Scientist: The target is an FeS cluster biogenesis domain-containing protein from Candidatus Lambdaproteobacteria: MFVITQRAAEQFLAALQEMPEEGLALRIFARRAEKGMAYNMGFDKAQAGDLEYQISGINVVVDPETDHNVTDMMIDFGQLDGAEQFIFANPQDQDPETCGSTAGSSSCGSGCTCG

The starting binder is a nanobody, numbered sequentially along its chain: QVQLQESGGGLVQAGGSLRLSCAASGTTVALHTTGWYRQAPGKQREWVAGIDMAGSTDYADFVKGRFTISRDNAKNTVFLQMNSLKPEDTAVYYCNRYIPRSRRGTGPWGKGTQVTVSS

Here is the predicted structure of the unmutated complex.
């Protein structure tokens, strides 16, 4: 089971309203990497073979491998490295939040020892 | 009213560098997949690089290793750092939000920013 906080869900719904195409879902992709988990996230239409969920009012699609990788994950939206952005808290990622998250490409700021 | 404004283009010698900016207003750039595209005279507009809602980046083969896309959420801006520029990189560069599967931009195209690479 996987959770989207109310703050994150509100942001996804607002972003969906900006899209010209209807019927879009939130696609999440998660793959085990050398250290921890690598994520992709974006809007897309559901495809055959997707696992479909409705979480906090958001239609979410994942492939079966991602479904295992995001079990017990939480997506939040809030302050990280001086800016509001999405936060992935995943027990399977094994990184404590000591470097300000999963060391994503958005993080090289004051929240982590990057400077 | 959603607006994406390109800037930072110019004339540069081959081997040089430029940094393009895509400043967003009326929208939050971190909530979308944003990409850079380019169009040379007489050619179709082509996808160059993208950054998604999770911050993951992707690149077209013809720019891999030379261009770097990034996002500054505090400035609500997406950047394209272009290094080792070649005359073939001469084009008008555009940013747009897109759906990753098709890589086609979903919003109206802006005026773009001209990049000219001389030998």
């Amino acid at each position: 089971m996987f959770v989207i906080t109310q703050r994150a869900a509100e942001q996804f719904l607002a972003a969906l309203q900006e899209m010209p195409e209807e019927g879009l879902a939130l696609r999440i992709f998660a793959r085990r990497a050398e250290k921890g988990m690598a994520y992709n996230m974006g809007f897309d239409k559901a495809q055959a073979g997707d696992l479909e969920y409705q979480i906090s009012g958001i239609n979410v699609v994942v492939d079966p491998e991602t479904d295992h990788n995001v079990t017990d994950m939480m997506i939040d939206f809030g302050q990280l490295d001086g800016a509001e952005q999405f936060i992935f808290a995943n027990p399977q990622d094994q990184d404590p939040e000591t470097c300000g998250s999963t060391a994503g490409s958005s993080s090289c700021g004051s929240g982590c020892t990057c400077g | 009213q959603v607006q994406l404004q390109e800037s930072g283009g110019g004339l540069v010698q081959a081997g040089g560098s430029l940094r393009l900016s895509c400043a967003a207003s009326g929208t939050t750039v971190a909530l979308h997949t944003t990409g850079w595209y380019r169009q040379a005279p007489g050619k179709q507009r082509e996808w160059v690089a993208g950054i998604d809602m999770a911050g993951s980046t992707d690149y077209a083969d013809f720019v891999k290793g030379r261009f770097t896309i990034s996002r500054d959420n505090a400035k609500n801006t997406v950047f394209l750092q272009m290094n080792s520029l070649k005359p073939e990189d001469t084009a008008v560069y555009y940013c747009n939000r897109y759906i990753p599967r098709s890589r086609r931009g979903t919003g109206p195209w802006g005026k773009g920013t001209q990049v000219t690479v001389s030998s």

How does it sit?

Colleague: All structures and binding outcomes here are computational estimates, and none has been measured. In CDR1, Leu31 touches target Gln11, Phe77 and Phe86, while Thr27 and His32 hydrogen-bond to target Glu18. In CDR2, Met53 nestles among target Phe12, Leu26, Phe43 and Phe86, and Asp52 hydrogen-bonds to target Asn40 and Met41. In CDR3, Arg97 and Arg101 form salt bridges with target Glu18 and Asp44, respectively.

Scientist: If T33V/M53G were the only difference from this parent sequence, would predicted binding remain the same?

Colleague: No, it would fall sharply, and the variant has no reliable pose. Binder Thr33 only grazes the target, whereas Met53 fills a hydrophobic pocket. Glycine would leave that pocket empty, a plausible cause, though the mutations aren't separated.

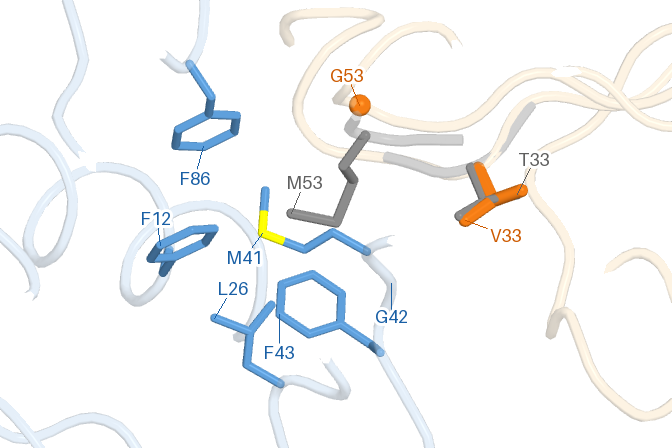
T33V/M53G overlaid on the parent's pose near target Phe12, Leu26, Phe43 and Phe86, with old side chains gray, new ones orange and target residues blue. Only one of the repeated predictions is pictured each time, with dashes for its possible hydrogen bonds; a bond that most other predictions lack is treated as absent in the text.

Scientist: Is A30V/H32F likely to make the binder stickier?

Colleague: Yes, it is predicted to be stickier, and becomes the parent sequence. In CDR1, Ala30 only brushes target Phe86, but valine reaches target Phe77 and Gln85. Binder Phe32 gives up histidine's hydrogen bond to target Glu18 and lies against Ala15 and Met19 there. Either added nonpolar contact could help.

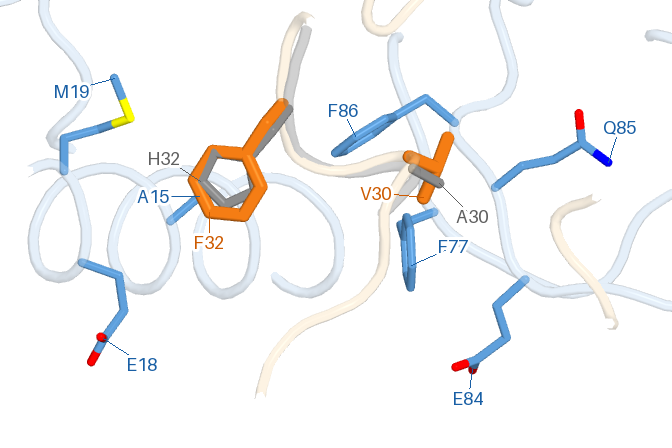
A30V/H32F beside target Ala15, Met19, Phe77 and Gln85.

Scientist: Is reverting with V30A expected to increase affinity?

Colleague: No, a decrease is expected. Alanine loses valine's hold on target Phe77 and Gln85, suggesting that the branched side chain contributes in its own right. Binder Val30 stays.

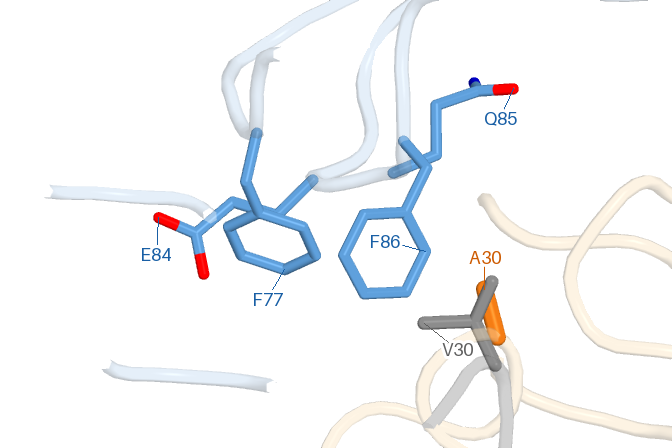
V30A near target Phe77, Gln85 and Phe86.

Scientist: With F32M/D52F as the only difference, would modelled binding hold steady?

Colleague: No, it would drop steeply, with no dependable pose. The variant replaces the ring touching target Ala15 and Met19, and the carboxylate bonding to target Asn40 and Met41. Either loss might be responsible.

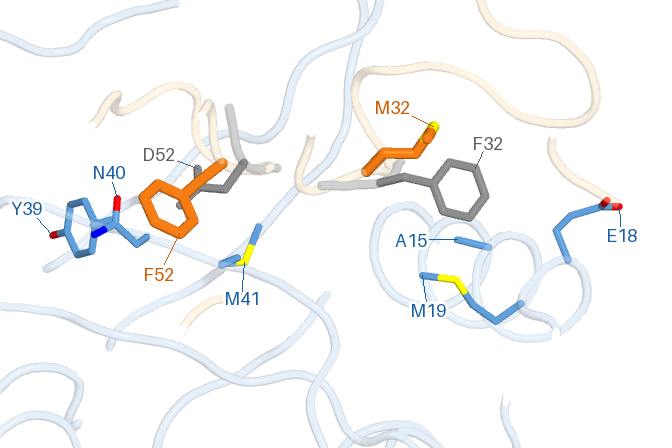
F32M/D52F near target Ala15, Met19, Asn40 and Met41.

Scientist: Would Y98W/T106F, in CDR3, make it stickier?

Colleague: No, it is predicted to be far less sticky, and its placement is uncertain. Binder Tyr98 skims target Phe43, and Thr106 rests against target Met19 and Pro20. Larger rings may crowd the loop, but the contacts can't confirm that.

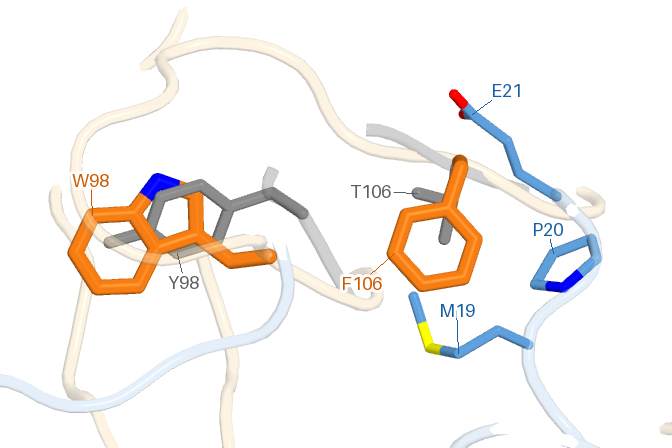
Y98W/T106F overlaid on the parent's pose near target Met19, Pro20 and Glu21.

Scientist: Should we expect higher affinity from Y98F/T106D?

Colleague: No, lower affinity is expected. Neither new residue keeps a consistent target contact, and binder Arg104 loses its salt bridge to target Glu21. An aspartate may be unwelcome near that glutamate, though the missing tyrosine hydroxyl could also matter.

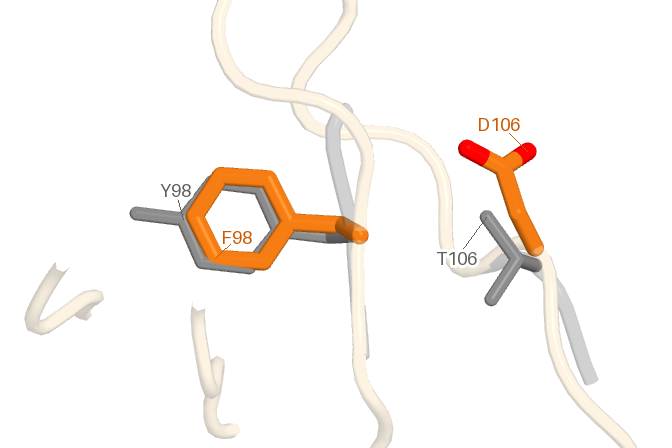
Y98F/T106D with the parent overlaid on the new pose and no target residue close enough to draw.

Scientist: If only R101L were introduced, would predicted binding be unchanged?

Colleague: No, it would increase, so this is the new parent sequence. Binder Arg101 hydrogen-bonds to target Gln47 but sits close to the like charge of target Arg27. Leucine lies against Arg27 instead, still touches target Asp44 and Gln47, and adds a backbone hydrogen bond to Asp44. Swapping repulsion for packing probably helps.

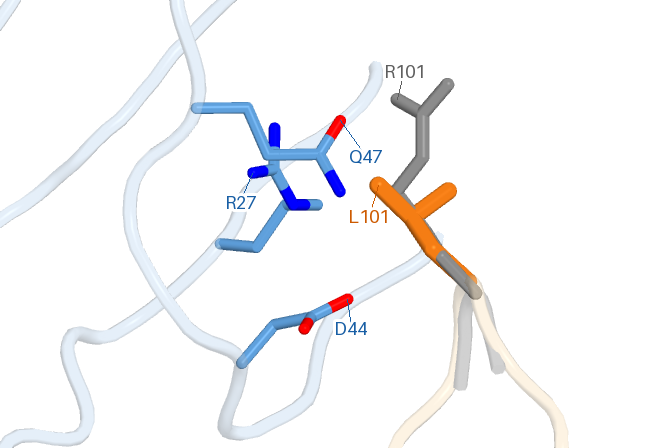
R101L beside target Arg27, Asp44 and Gln47.

Scientist: Is T28R/P100F likely to add stickiness?

Colleague: Yes, the prediction is stickier, and both mutations are carried forward. Binder Thr28 has no lasting contact, while arginine hydrogen-bonds to target Gln11 and forms a salt bridge with target Glu84. Binder Pro100 touches target Gly42 and Asp44; phenylalanine also covers the target's Arg27, Phe29, Asn40 and Met41. It forms a backbone hydrogen bond with target Phe43 too, perhaps because it has the amide hydrogen proline lacks.

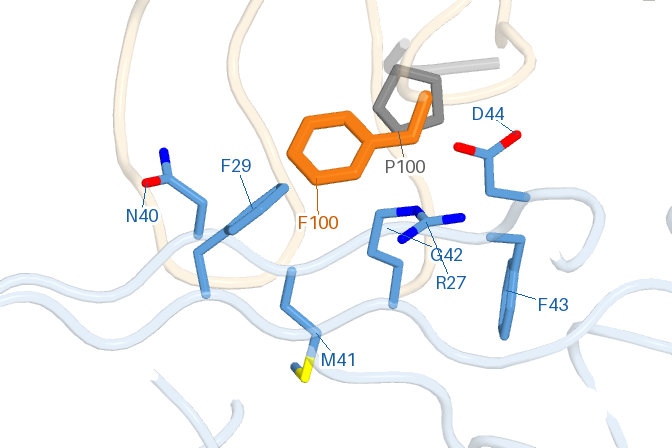
P100F among target Arg27, Phe29, Asn40, Phe43 and Asp44.

Scientist: Is M53I/F100K expected to raise affinity?

Colleague: No, a large decrease is expected. Binder Ile53 stays in the pocket but misses target Leu26. Binder Lys100 keeps the backbone bond yet loses most of the ring's contacts, and brings positive charge toward target Arg27. Both could hurt.

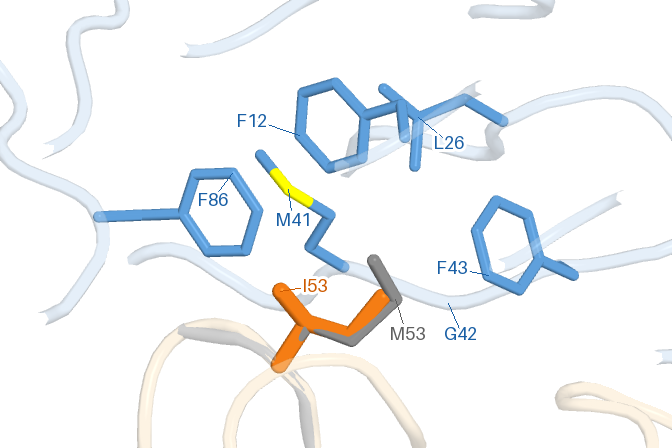
M53I among target Phe12, Leu26, Phe43 and Phe86.

Scientist: With M53W alone, would computed binding stay the same?

Colleague: No, it would fall sharply. Tryptophan keeps most of methionine's contacts and adds target Ala15, but binder Phe32, Asp52 and Ala54 each lose a contact. The rigid ring may displace its neighbours where flexible methionine fits.

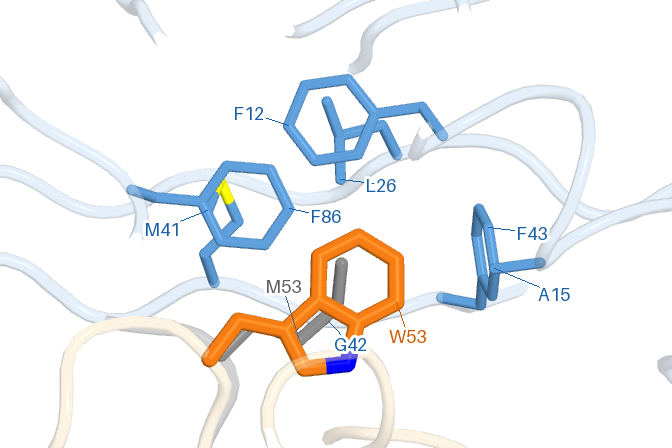
M53W among target Phe12, Ala15, Leu26, Phe43 and Phe86.

Scientist: Is the binder likely to be stickier with F32K/F100N?

Colleague: No, it is predicted to be much less sticky. Binder Lys32 keeps none of the ring's contacts with target Ala15, Glu18, Met19 and Phe43. Binder Asn100 retains only target Gly42 and the backbone bond to Phe43. Lost aromatic packing at either site could explain it.

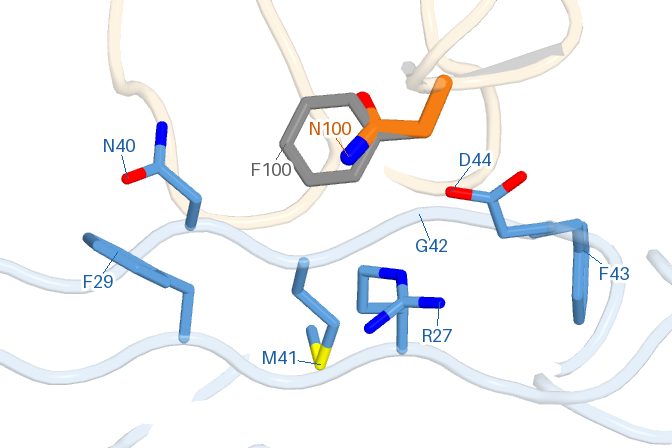
F100N near target Arg27, Phe29, Gly42 and Phe43.

Scientist: Is an affinity gain expected from D52L/S56L?

Colleague: No, a large loss is expected. Binder Leu52 still touches target Asn40, but its side chain cannot make aspartate's hydrogen bonds. Binder Leu56 loses serine's bond to the backbone of target Tyr39. This strand edge seems to prefer polar partners.

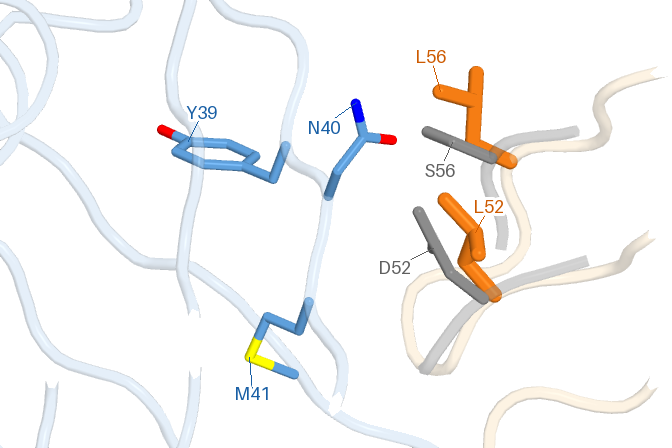
D52L/S56L beside target Tyr39, Asn40 and Met41.

Scientist: If T33A/S56G were the only change, would predicted binding remain the same?

Colleague: Yes, about the same, and the parent sequence stays. Binder Thr33 has only glancing contacts to lose, and Gly56 forgoes the bond to target Tyr39. That bond appears dispensable, which points toward position 52 in the previous variant, although leucine's bulk at 56 remains a possibility.

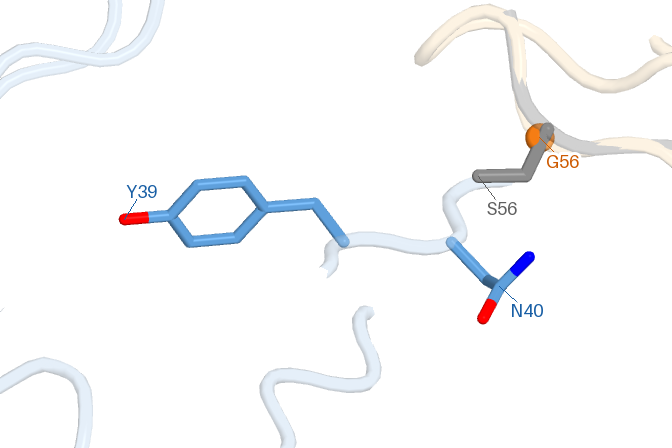
S56G near target Tyr39 and Asn40.

Scientist: Would R28T/D52A make it stickier?

Colleague: No, the prediction is less sticky. Binder Thr28 loses arginine's links to target Gln11 and Glu84, while Ala52 loses the hydrogen bonds to target Asn40 and Met41. This variant can't apportion the cost.

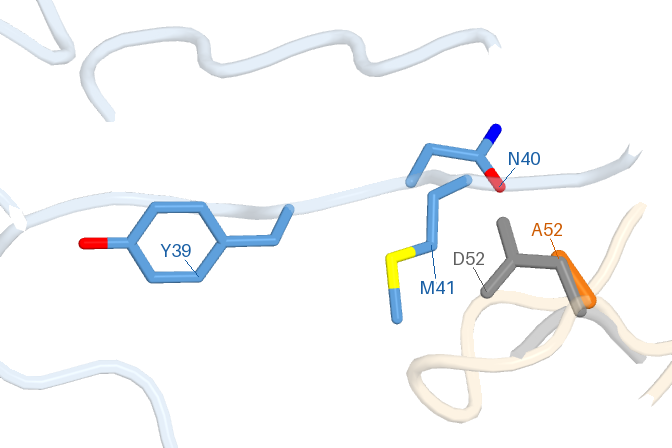
D52A near target Tyr39, Asn40 and Met41.

Scientist: Is D52S/L101H expected to improve affinity?

Colleague: No, a decrease is expected. Binder Ser52 bonds to target Asn40 but no longer to the Met41 backbone. Binder His101 keeps the backbone bond to target Asp44 and touches Gln47, but leaves the target's Arg27 and Phe29, which leucine covers. Either loss may count.

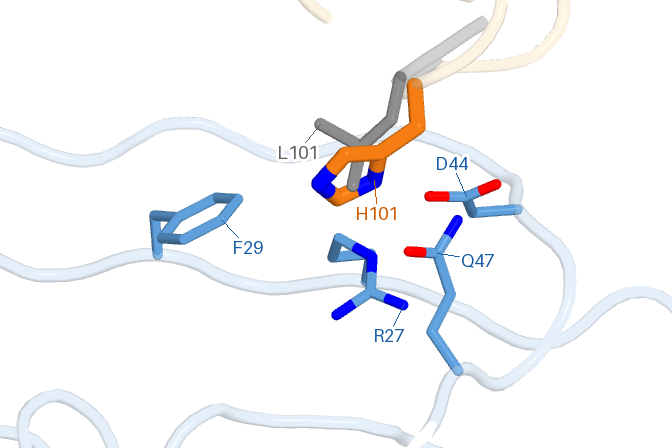
L101H near target Arg27, Phe29, Asp44 and Gln47.

Scientist: With just F32H, would modelled binding be unchanged?

Colleague: Yes, roughly, and binder Phe32 is retained. Histidine still meets target Ala15 and Met19, losing Phe43 but regaining the hydrogen bond to Glu18. Either ring seems to serve, hinting that binder Val30 supplies much of the A30V/H32F gain.

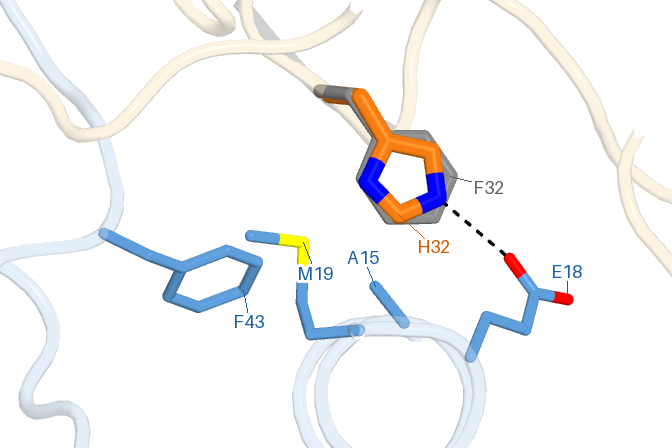
F32H beside target Ala15, Glu18, Met19 and Phe43.

Scientist: Is R28N likely to make it stickier?

Colleague: No, predicted stickiness is about the same, so binder Arg28 remains. Asparagine loses the bonds to target Gln11 and Glu84, apparently at little cost. That suggests binder Phe100 drives the T28R/P100F gain, and D52A the R28T/D52A loss.

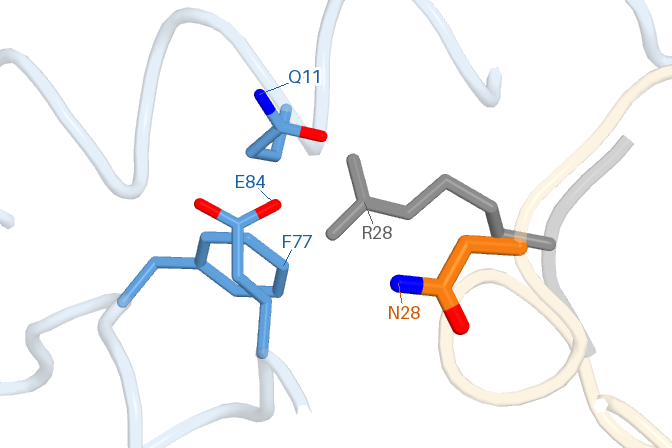
R28N near target Gln11, Phe77 and Glu84.

Scientist: Is D52E expected to increase affinity?

Colleague: No, a decrease is expected. Glutamate keeps the charge and the hydrogen bonds to target Asn40 and Met41, but loses close packing against Met41. Its extra methylene may spoil the fit, so charge alone seems insufficient.

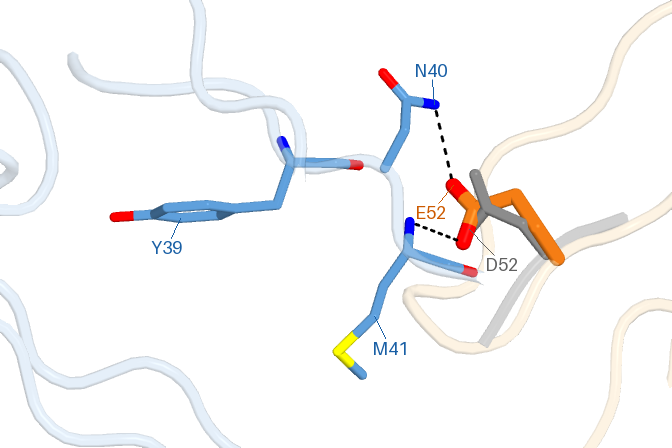
D52E beside target Tyr39, Asn40 and Met41.

Scientist: Which design comes out best overall?

Colleague: The one carrying T28R/A30V/H32F/P100F/R101L, which has a confidently modelled interface and is predicted to bind far better than the start: QVQLQESGGGLVQAGGSLRLSCAASGTRVVLFTTGWYRQAPGKQREWVAGIDMAGSTDYADFVKGRFTISRDNAKNTVFLQMNSLKPEDTAVYYCNRYIFLSRRGTGPWGKGTQVTVSS

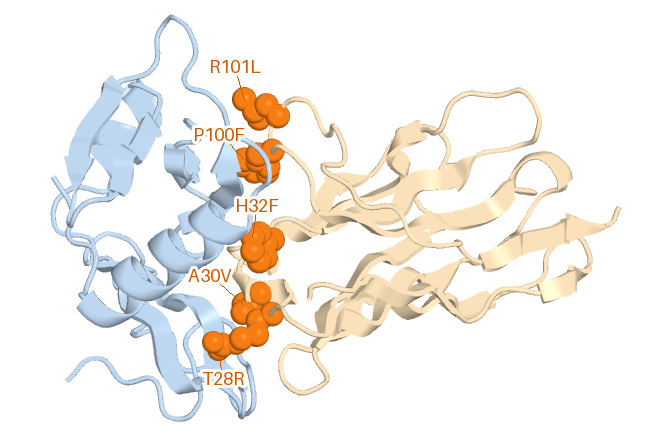
The final complex, target pale blue and binder pale orange, with side chains that differ from the start as orange spheres.

Scientist: So what does this target want from a binder?

Colleague: The predictions favor well-fitted hydrophobic side chains around a short polar anchor. In CDR2, that means Met53 in the target's pocket of Phe12, Leu26, Phe43 and Phe86, with Asp52 bonding to target Asn40 and Met41. In CDR3, they favor Phe100 and Leu101 over target Arg27, Phe29 and Asp44. In CDR1, they favor Val30 against target Phe77, and phenylalanine or histidine at 32 against target Ala15 and Met19. Binder positions 28, 33 and 56 tolerate some smaller residues.

They disfavor tryptophan at binder position 53, even a conservative lengthening at 52, and positive charge beside target Arg27. Shrinking binder Met53, removing the rings at 32 and 100, or altering Tyr98 and Thr106 also looks risky, though that evidence comes only from paired mutations.